# Fitting a minibinder to a helical surface of proteasome subunit beta 1

A surface that mixes hydrocarbon with charge poses a chemical problem: a binder must cover the nonpolar side chains without depriving their polar neighbours of water or hydrogen-bond partners. Proteasome subunit beta 1 from *Nitrosopumilus maritimus* presents such a site, where helices display leucine, isoleucine and alanine among glutamine, glutamate, lysine and arginine.

Target sequence: TAVGITFDGGVVFASEKRIAFGNFLVSKTTKKTFPITPKVGATCAGLVADMQILSLQIAALAKIRKMELKRDVPPNTVAKMMSNMMYERRYFPLLTQVIVGGVVDKPIMYTLDPLGSVLPDEYAAVGTGAEMALGVLDPQFKPNMTKDEAIDLAKRAVRAASLRDSASGDGVDVLVITKDGTEEFTEEIK

Starting minibinder, 66 residues: QDKEEVIQEVIDILIREMMENYPEEEITRRFNRELDEFLEHLGGSEELLEGARRYGRRRLPEFLAQ

Backbone model:
């Protein structure tokens, strides 16, 4: 389960760290948040390996585009790059739901489906626990939340999904993007 | 850092990901497919793209020999 929230000055992504196949826990330490540029990041749910490769390719394309244009690549351009690459794989679909966003001028976020549709959102949740996460996000999201409020809300939404969804758990990774750059940290579940 | 260096870094990463996730007999085919898709989205001069393909053809055997 992964969530994204826009706030006053940036975006925050949060995700749990579990990979499970049925009853078997494949990983308890999987990173599902991805910095792409200093101003744009992403999170995902589903087949994380597909997202790892995609995120690396998109980061490289964005870096080259920044060299060509000599300015930061905006979040909508990164989302379009991701959408185009996900569409190219439609016959071997990425089984990954993606939230991508960032801040160059103002905080902007998008949800991508496996076919690469790009939908703008102020907050979103993806994955098997998304409904539980949205149950926390829907009543508590406010426009122009502070960074600390948005981080707290994102963590609580992922924790709520982790309590009920057997495929979600094992801690919370957080990625915060502001005009000053990116911050990453992990909150362990005791 | 120039464009060629960024592209070469991506190629090395793609090779490592293929080696980590797939049996040896599939690595070459999957790497070539991923490289072709990346270069299609990259665009640019024929010289840049052919240089990237040449680099990938050279580097893949070097990784497999390790």
């Amino acid at each position: 389960t992964a969530v994204g929230i826009t706030f006053d000055g940036g975006v925050v992504f949060a995700s749990e760290k579990r990979i499970a196949f049925g009853n078997f826990l494949v990983s308890k330490t999987t990173k599902k948040t991805f910095p792409i540029t200093p101003k744009v990041g992403a999170t995902c749910a589903g087949l994380v390996a597909d997202m790892q490769i995609l995120s690396l390719q998109i980061a490289a394309l964005a870096k080259i585009r920044k060299m060509e244009l000599k300015r930061d690549v905006p979040p909508n351009t990164v989302a379009k790059m991701m959408s185009n690459m996900m569409y190219e794989r439609r016959y071997f679909p990425l089984l990954t739901q993606v939230i991508v966003g960032g801040v160059v001028d103002k905080p902007i976020m998008y949800t991508l489906d496996p076919l690469g549709s790009v939908l703008p959102d102020e907050y979103a949740a993806v994955g098997t626990g998304a409904e539980m996460a949205l149950g926390v996000l829907d009543p508590q999201f406010k426009p122009n939340m502070t960074k600390d409020e948005a981080i707290d809300l994102a963590k609580r939404a992922v924790r709520a999904a982790s309590l009920r969804d057997s495929a979600s758990g094992d801690g919370v990774d957080v990625l915060v993007i502001t005009k000053d750059g990116t911050e990453e940290f992990t909150e362990e579940i005791k | 850092q120039d464009k060629e260096e960024v592209i070469q870094e991506v190629i090395d990463i793609l090779i490592r990901e293929m080696m980590e996730n797939y049996p040896e007999e599939e690595i070459t085919r999957r790497f070539n497919r991923e490289l072709d898709e990346f270069l299609e989205h990259l665009g640019g001069s024929e010289e840049l793209l052919e240089g990237a393909r040449r680099y990938g053809r050279r580097r893949l055997p070097e990784f497999l020999a390790q």

The binder meets this site mainly through two helices. Each variant is made from the best design so far, called the incumbent, and compared with it. All structures and effects described here are computed predictions, not measurements. Mutations are always in the binder, and every residue mentioned with a number of 49 or higher belongs to the target.

## 1. Phe38→Ser

The Phe38→Ser variant is predicted to bind far more loosely than the starting design. On binder helix 2, Phe38 rests against target Gln57, Ala60 and Leu61. Serine cannot fill the space of the ring, which suggests a loss of nonpolar packing, although the mutant's placement is too uncertain for its contacts to be described. The starting design remains the incumbent.

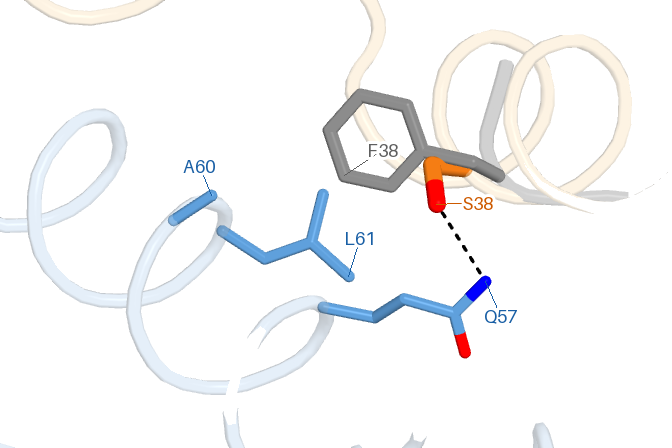
Phe38→Ser, with the old side chain in gray, the new one in orange, and target Gln57, Ala60 and Leu61 in blue. In every panel, a dashed line is a polar contact in that particular model; some don't hold up in repeat predictions, and the text doesn't count them.

## 2. Glu17→Val

The mutation Glu17→Val brings a large improvement in predicted binding. Glu17, on helix 1, lies against target Ile53, whereas valine only brushes Ala49, Gln52 and Ile53. Nearby, binder Val10 gains contact with Leu56, and Leu14 exchanges Gln57 for Ile53 and Leu56, although Glu37 loses its salt bridge to Arg89.

Removing a carboxylate from beside an isoleucine plausibly lets the helix settle onto the nonpolar patch. This variant becomes the incumbent.

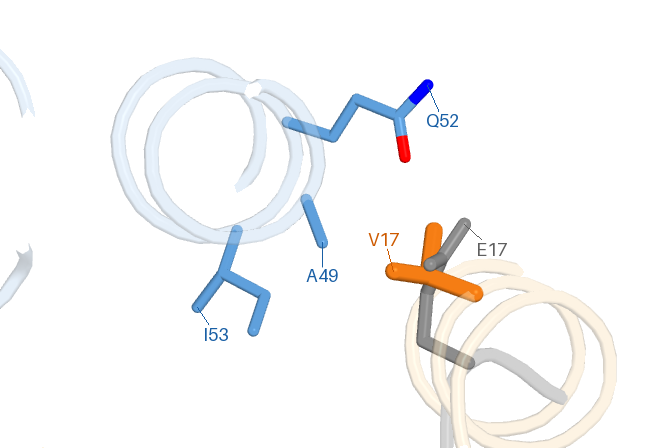
Glu17→Val beside target Ala49, Gln52 and Ile53.

## 3. Val10→Leu + Glu40→Arg

For modelled binding, Val10→Leu + Glu40→Arg is beneficial. On helix 1, the longer leucine keeps valine's contacts with target Leu56 and Ala60 and also reaches Gln57. On helix 2, arginine replaces a negative charge close to target Glu88, though it finds no stable partner in this structure. Binder Tyr22 also gains contact with Ile53, and His41 a backbone hydrogen bond to Arg65.

Fuller packing and relief of repulsion are both reasonable explanations, and the pair does not separate them. Both mutations are carried forward.

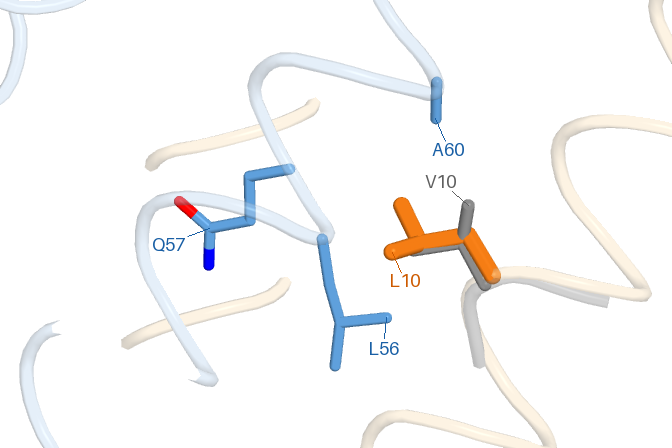
Val10→Leu with target Leu56, Gln57 and Ala60.

## 4. Glu37→Asp

When Glu37→Asp is introduced into the incumbent, predicted binding is essentially unchanged. In the current structure, Glu37 on helix 2 again forms a salt bridge with target Arg89, leaning on that side chain while sitting near the like charge of Glu88. The shorter aspartate gives up the packing but preserves both electrostatic relationships, so that packing appears to matter little. Glu37 stays.

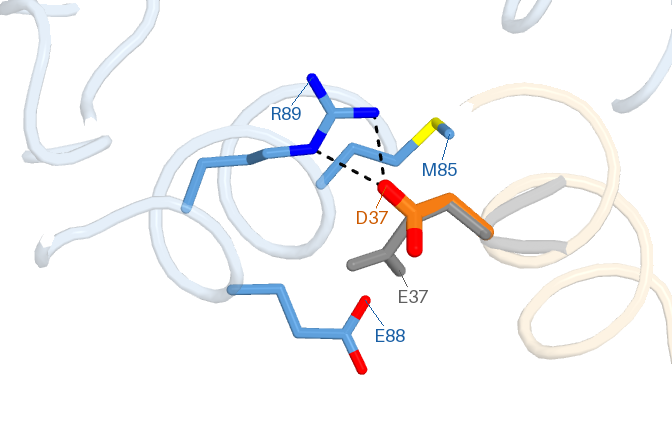
Glu37→Asp near target Met85, Glu88 and Arg89.

## 5. Lys3→Ile + Leu14→Phe

With Lys3→Ile + Leu14→Phe, engagement with the target is expected to fade sharply. Both positions lie on helix 1. Lys3 touches target Ile64 and forms a salt bridge with Glu68, while isoleucine touches Ile64 and Met67 and cannot form the bridge. Phe14 adds Gln57 to leucine's contact with Ile53, but binder Leu10 loses Gln57 and Tyr22 loses Ile53.

The ring may displace its neighbours, though this variant alone cannot assign the blame. Neither mutation is kept.

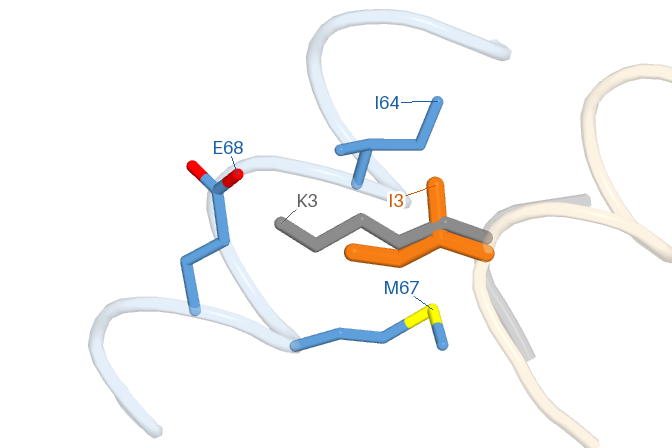
Lys3→Ile with target Ile64, Met67 and Glu68.

## 6. Val17→Tyr

Against the incumbent, Val17→Tyr loses on predicted affinity. Valine grazes target Gln52, Ile53 and Leu56. Tyrosine presses against the first two and hydrogen-bonds to Gln52, but binder Met18 loses Ile53, and Asn21 loses both its contact with Ala49 and its own hydrogen bond to Gln52. The larger side chain seems to win contacts at its neighbours' expense, and Val17 is retained.

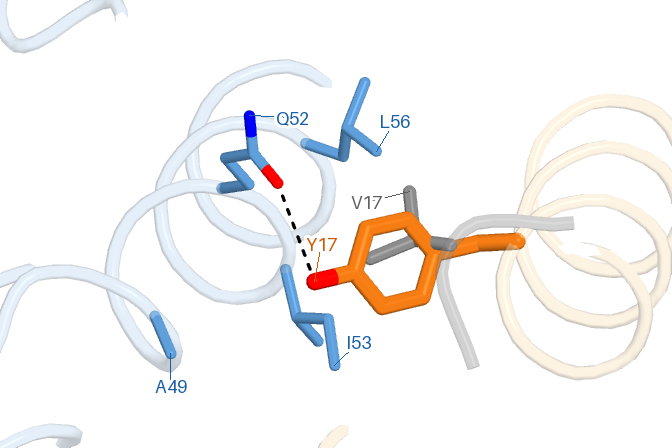
Val17→Tyr among target Ala49, Gln52, Ile53 and Leu56.

## 7. Gln1→Glu + Leu10→Met

In computed binding, Gln1→Glu + Leu10→Met is probably indistinguishable from the incumbent. In the N-terminal loop, residue 1 trades a hydrogen bond to target Lys63 for contact with Met67. Met10 keeps leucine's contacts with Leu56 and Ala60 but misses Gln57, which gains a backbone hydrogen bond with binder Glu34.

Methionine may be an adequate nonpolar substitute, or the two mutations may offset each other. The incumbent stands.

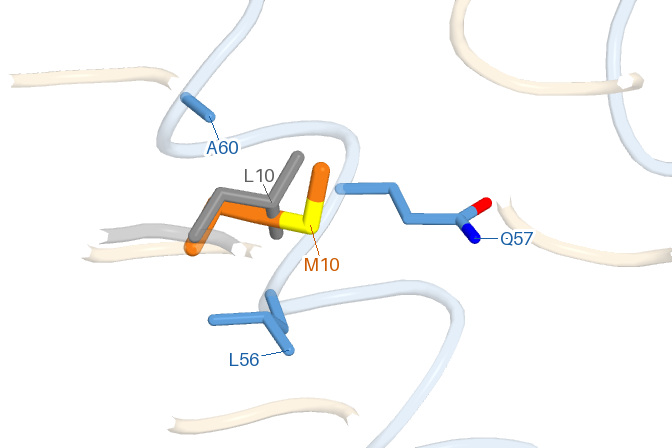
Leu10→Met beside target Leu56, Gln57 and Ala60.

## 8. Gln1→Val

Making the mutation Gln1→Val produces a decline in predicted binding. The hydrogen bond to target Lys63 disappears, and valine makes only glancing contact with Met67. The preceding variant also lacks that bond, yet holds level, so its loss is an incomplete explanation. A longer, polar side chain may simply suit this terminus better. Gln1 stays.

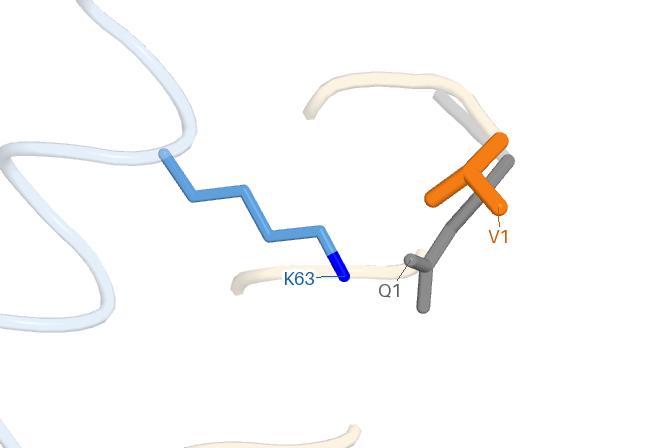
Gln1→Val near target Lys63.

## 9. Phe38→Ser

In the present incumbent, Phe38→Ser is detrimental to modelled binding. Serine hydrogen-bonds to target Gln57, but the ring's packing against Gln57, Ala60 and Leu61 is gone. More distant contacts also lapse, including binder Ile7 with Ile64 and Tyr22 with Ile53, while His41 gains a hydrogen bond to Glu88.

The new polar interactions apparently cannot repay the loss of buried nonpolar surface. Phe38 is retained, having outperformed serine in two backgrounds.

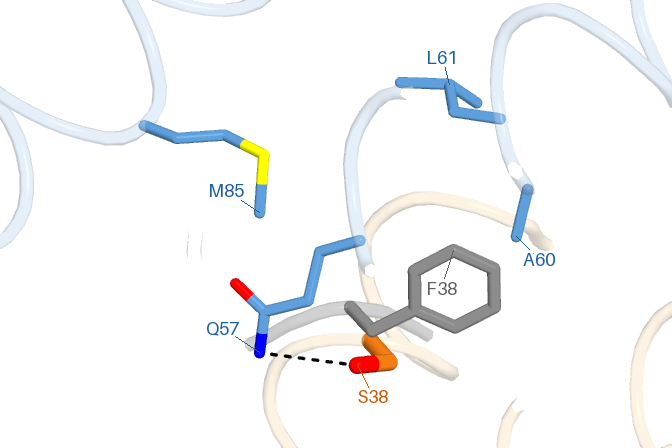
Phe38→Ser with target Gln57, Ala60, Leu61 and Met85.

## 10. Ile13→Asn

When Ile13→Asn enters the incumbent, predicted binding improves. Both side chains lie against target Leu56 from helix 1, and the one added contact is between binder Val17 and Gln52. These small differences do not clearly explain the result. An amide might be more comfortable than a hydrocarbon if the position is partly exposed to water, but that is conjecture. Asn13 is carried forward.

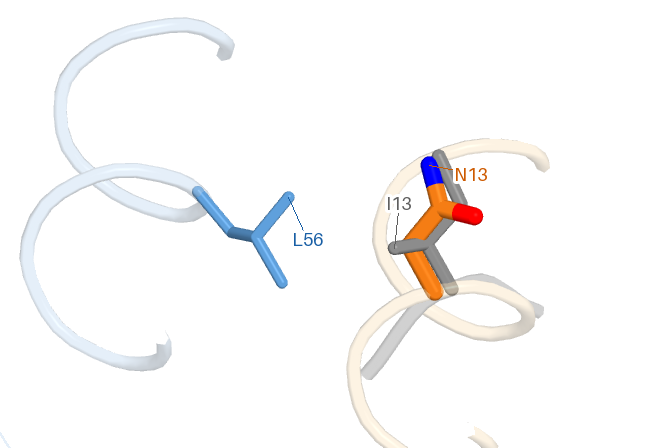
Ile13→Asn beside target Leu56.

## 11. His41→Phe

The His41→Phe variant's engagement with the target is expected to remain steady. Histidine, on helix 2, sits against target Met85 and Glu88. Phenylalanine keeps both, adds Asn84 and makes a backbone hydrogen bond to Arg65. Either flat ring seems able to cover this patch, and the extra contacts bring no evident benefit. His41 stays.

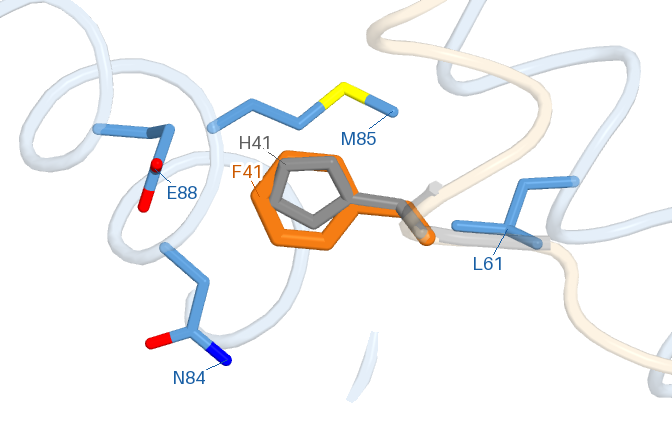
His41→Phe among target Leu61, Asn84, Met85 and Glu88.

## 12. Leu10→Tyr

Against the incumbent, Leu10→Tyr ties on computed affinity. Tyrosine covers the same target residues as leucine, namely Leu56, Gln57 and Ala60, and adds a hydrogen bond to Gln57. Binder His41 also reaches Leu61. Position 10 appears to have room for a ring, but a hydrogen bond that merely replaces one to water may yield little. Leu10 is retained.

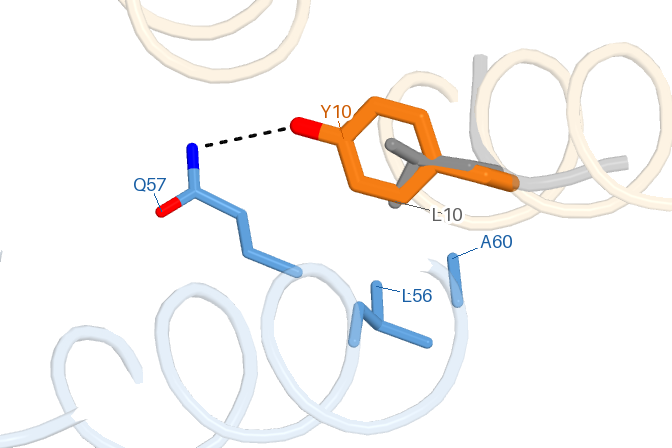
Leu10→Tyr with target Leu56, Gln57 and Ala60.

## 13. Lys3→Ile

On its own, Lys3→Ile is predicted to bind about as tightly as the incumbent. Isoleucine again keeps target Ile64, gains Met67 and forfeits the salt bridge to Glu68, so the bridge seems replaceable by nonpolar contact.

This points to Leu14→Phe, alone or in combination, as the likely source of the large loss in variant 5, with the caveat that the backgrounds differ at position 13. Lys3 stays.

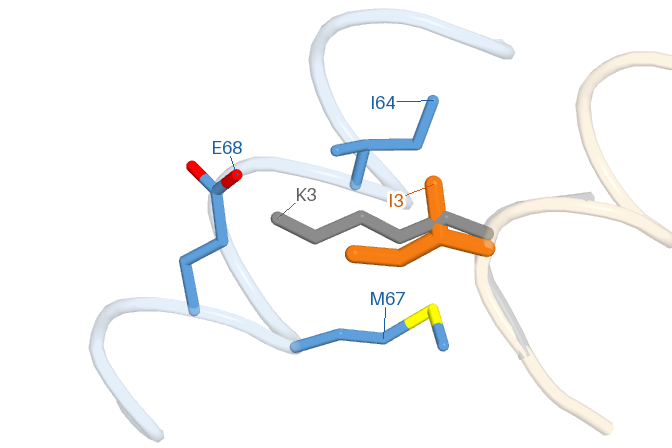
Lys3→Ile beside target Ile64, Met67 and Glu68.

## 14. Glu37→Tyr + Arg40→Asn

Helix 2 receives Glu37→Tyr + Arg40→Asn, and the predicted outcome is no appreciable change. Tyrosine keeps glutamate's contact with target Arg89 and lies against Glu88 without repelling it. Arg40, which in this incumbent forms a salt bridge with Glu88, gives way to an asparagine with no lasting contact. Removing a repulsion may balance losing an attraction, or both may be minor. Neither mutation is adopted.

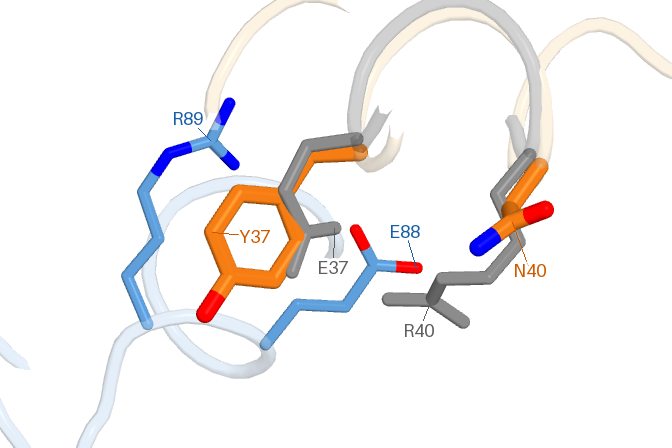
Glu37→Tyr + Arg40→Asn near target Glu88 and Arg89.

## 15. Asp2→Pro

For computed binding, Asp2→Pro is neutral. Either residue only skims target Met67 from the N-terminal loop. With so little contact, and outside the helix, neither the lost charge nor proline's restricted backbone seems to matter. The incumbent keeps Asp2.

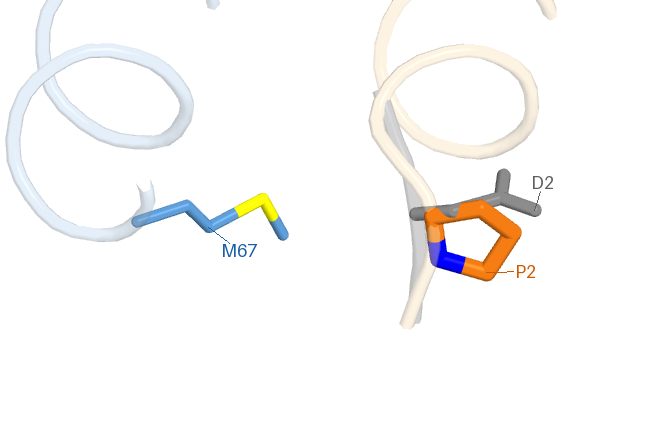
Asp2→Pro near target Met67.

## 16. Tyr22→Ile

Introducing Tyr22→Ile leaves modelled binding essentially unchanged. From the loop between the two helices, tyrosine rests on target Ile53, which isoleucine scarcely reaches. Binder Leu14 gains Leu56 and Gln57, and Arg30 forms a salt bridge with Asp50, while Val6 loses Met67 and Val17 loses Leu56. The contacts appear to be redistributed without net gain, and Tyr22 stays.

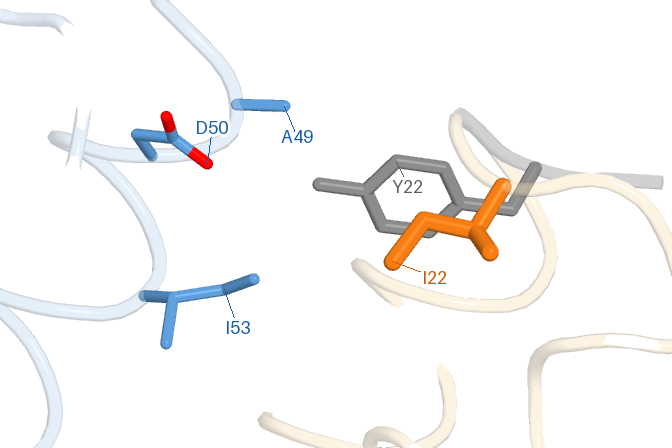
Tyr22→Ile with target Ala49, Asp50 and Ile53.

## 17. Met18→Ile

With Met18→Ile, predicted engagement holds steady. Both side chains make only light contact with target Ile53 from helix 1. Binder Tyr22 loses Ile53, and Glu34 gains a backbone hydrogen bond to Gln57. Exchanging one nonpolar residue for another at such a marginal contact seems to cost little. Met18 is retained.

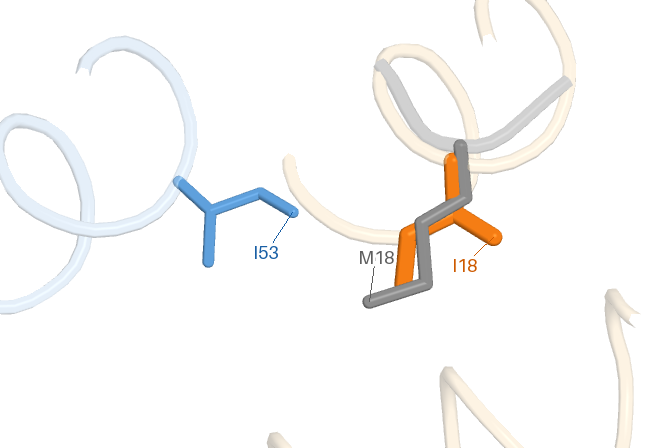
Met18→Ile beside target Ile53.

## 18. Val17→Pro

Against the incumbent, Val17→Pro loses on predicted affinity. Valine now fits against target Gln52 and Leu56, whereas proline only brushes them, although binder Leu14 gains Leu56 and Glu34 a backbone hydrogen bond to Gln57. Proline lacks the amide hydrogen used in helical hydrogen bonding, so strain in helix 1 may compound the poorer packing. Val17 stays.

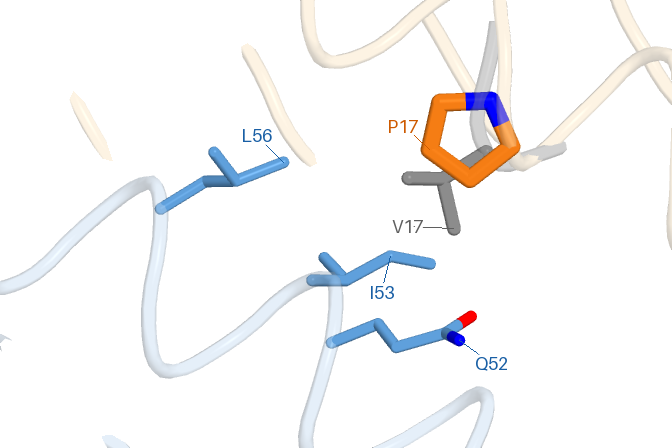
Val17→Pro with target Gln52, Ile53 and Leu56.

## The resulting design

The best design overall is variant 10, which carries Val10→Leu + Ile13→Asn + Glu17→Val + Glu40→Arg. It is predicted to bind far better than the starting design, and its interface is modelled with confidence.

Final sequence: QDKEEVIQELIDNLIRVMMENYPEEEITRRFNRELDEFLRHLGGSEELLEGARRYGRRRLPEFLAQ

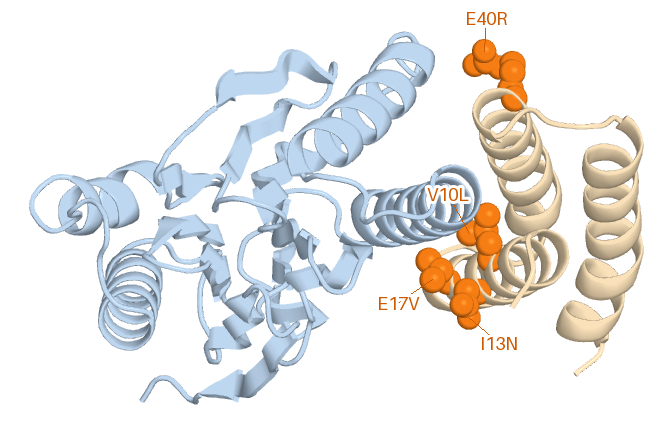
The whole final complex, with the target in pale blue, the binder in pale orange, and side chains that differ from the start as orange spheres.

## What this target wants from a binder

The predictions favor nonpolar coverage of the target strip formed by Ile53, Leu56, Ala60, Leu61 and Ile64. Binder helix 1 supplies Val6, Ile7, Leu10, Leu14 and Val17, while helix 2 supplies Phe38 and Leu42. The clearest preferences are for a large hydrophobic side chain at 38 and a compact, uncharged one at 17. Position 10 accepts leucine or tyrosine, and probably methionine, while position 13 prefers asparagine to isoleucine. The roles of positions 6, 7 and 42 rest on modelled contacts alone.

Around this strip, binder Gln1, Asn21 and Glu34 provide polar partners for target Lys63, Gln52 and Gln57, respectively, and position 41 takes either histidine or phenylalanine. The salt bridges from positions 3 and 40 appear replaceable, although keeping an acid at 40 away from target Glu88 may help.

The predictions disfavor serine at 38, valine at 1, glutamate, tyrosine or proline at 17, and probably phenylalanine at 14. They favor side chains that fit the nonpolar strip without disturbing their neighbours, and give little reward for an extra hydrogen bond alone.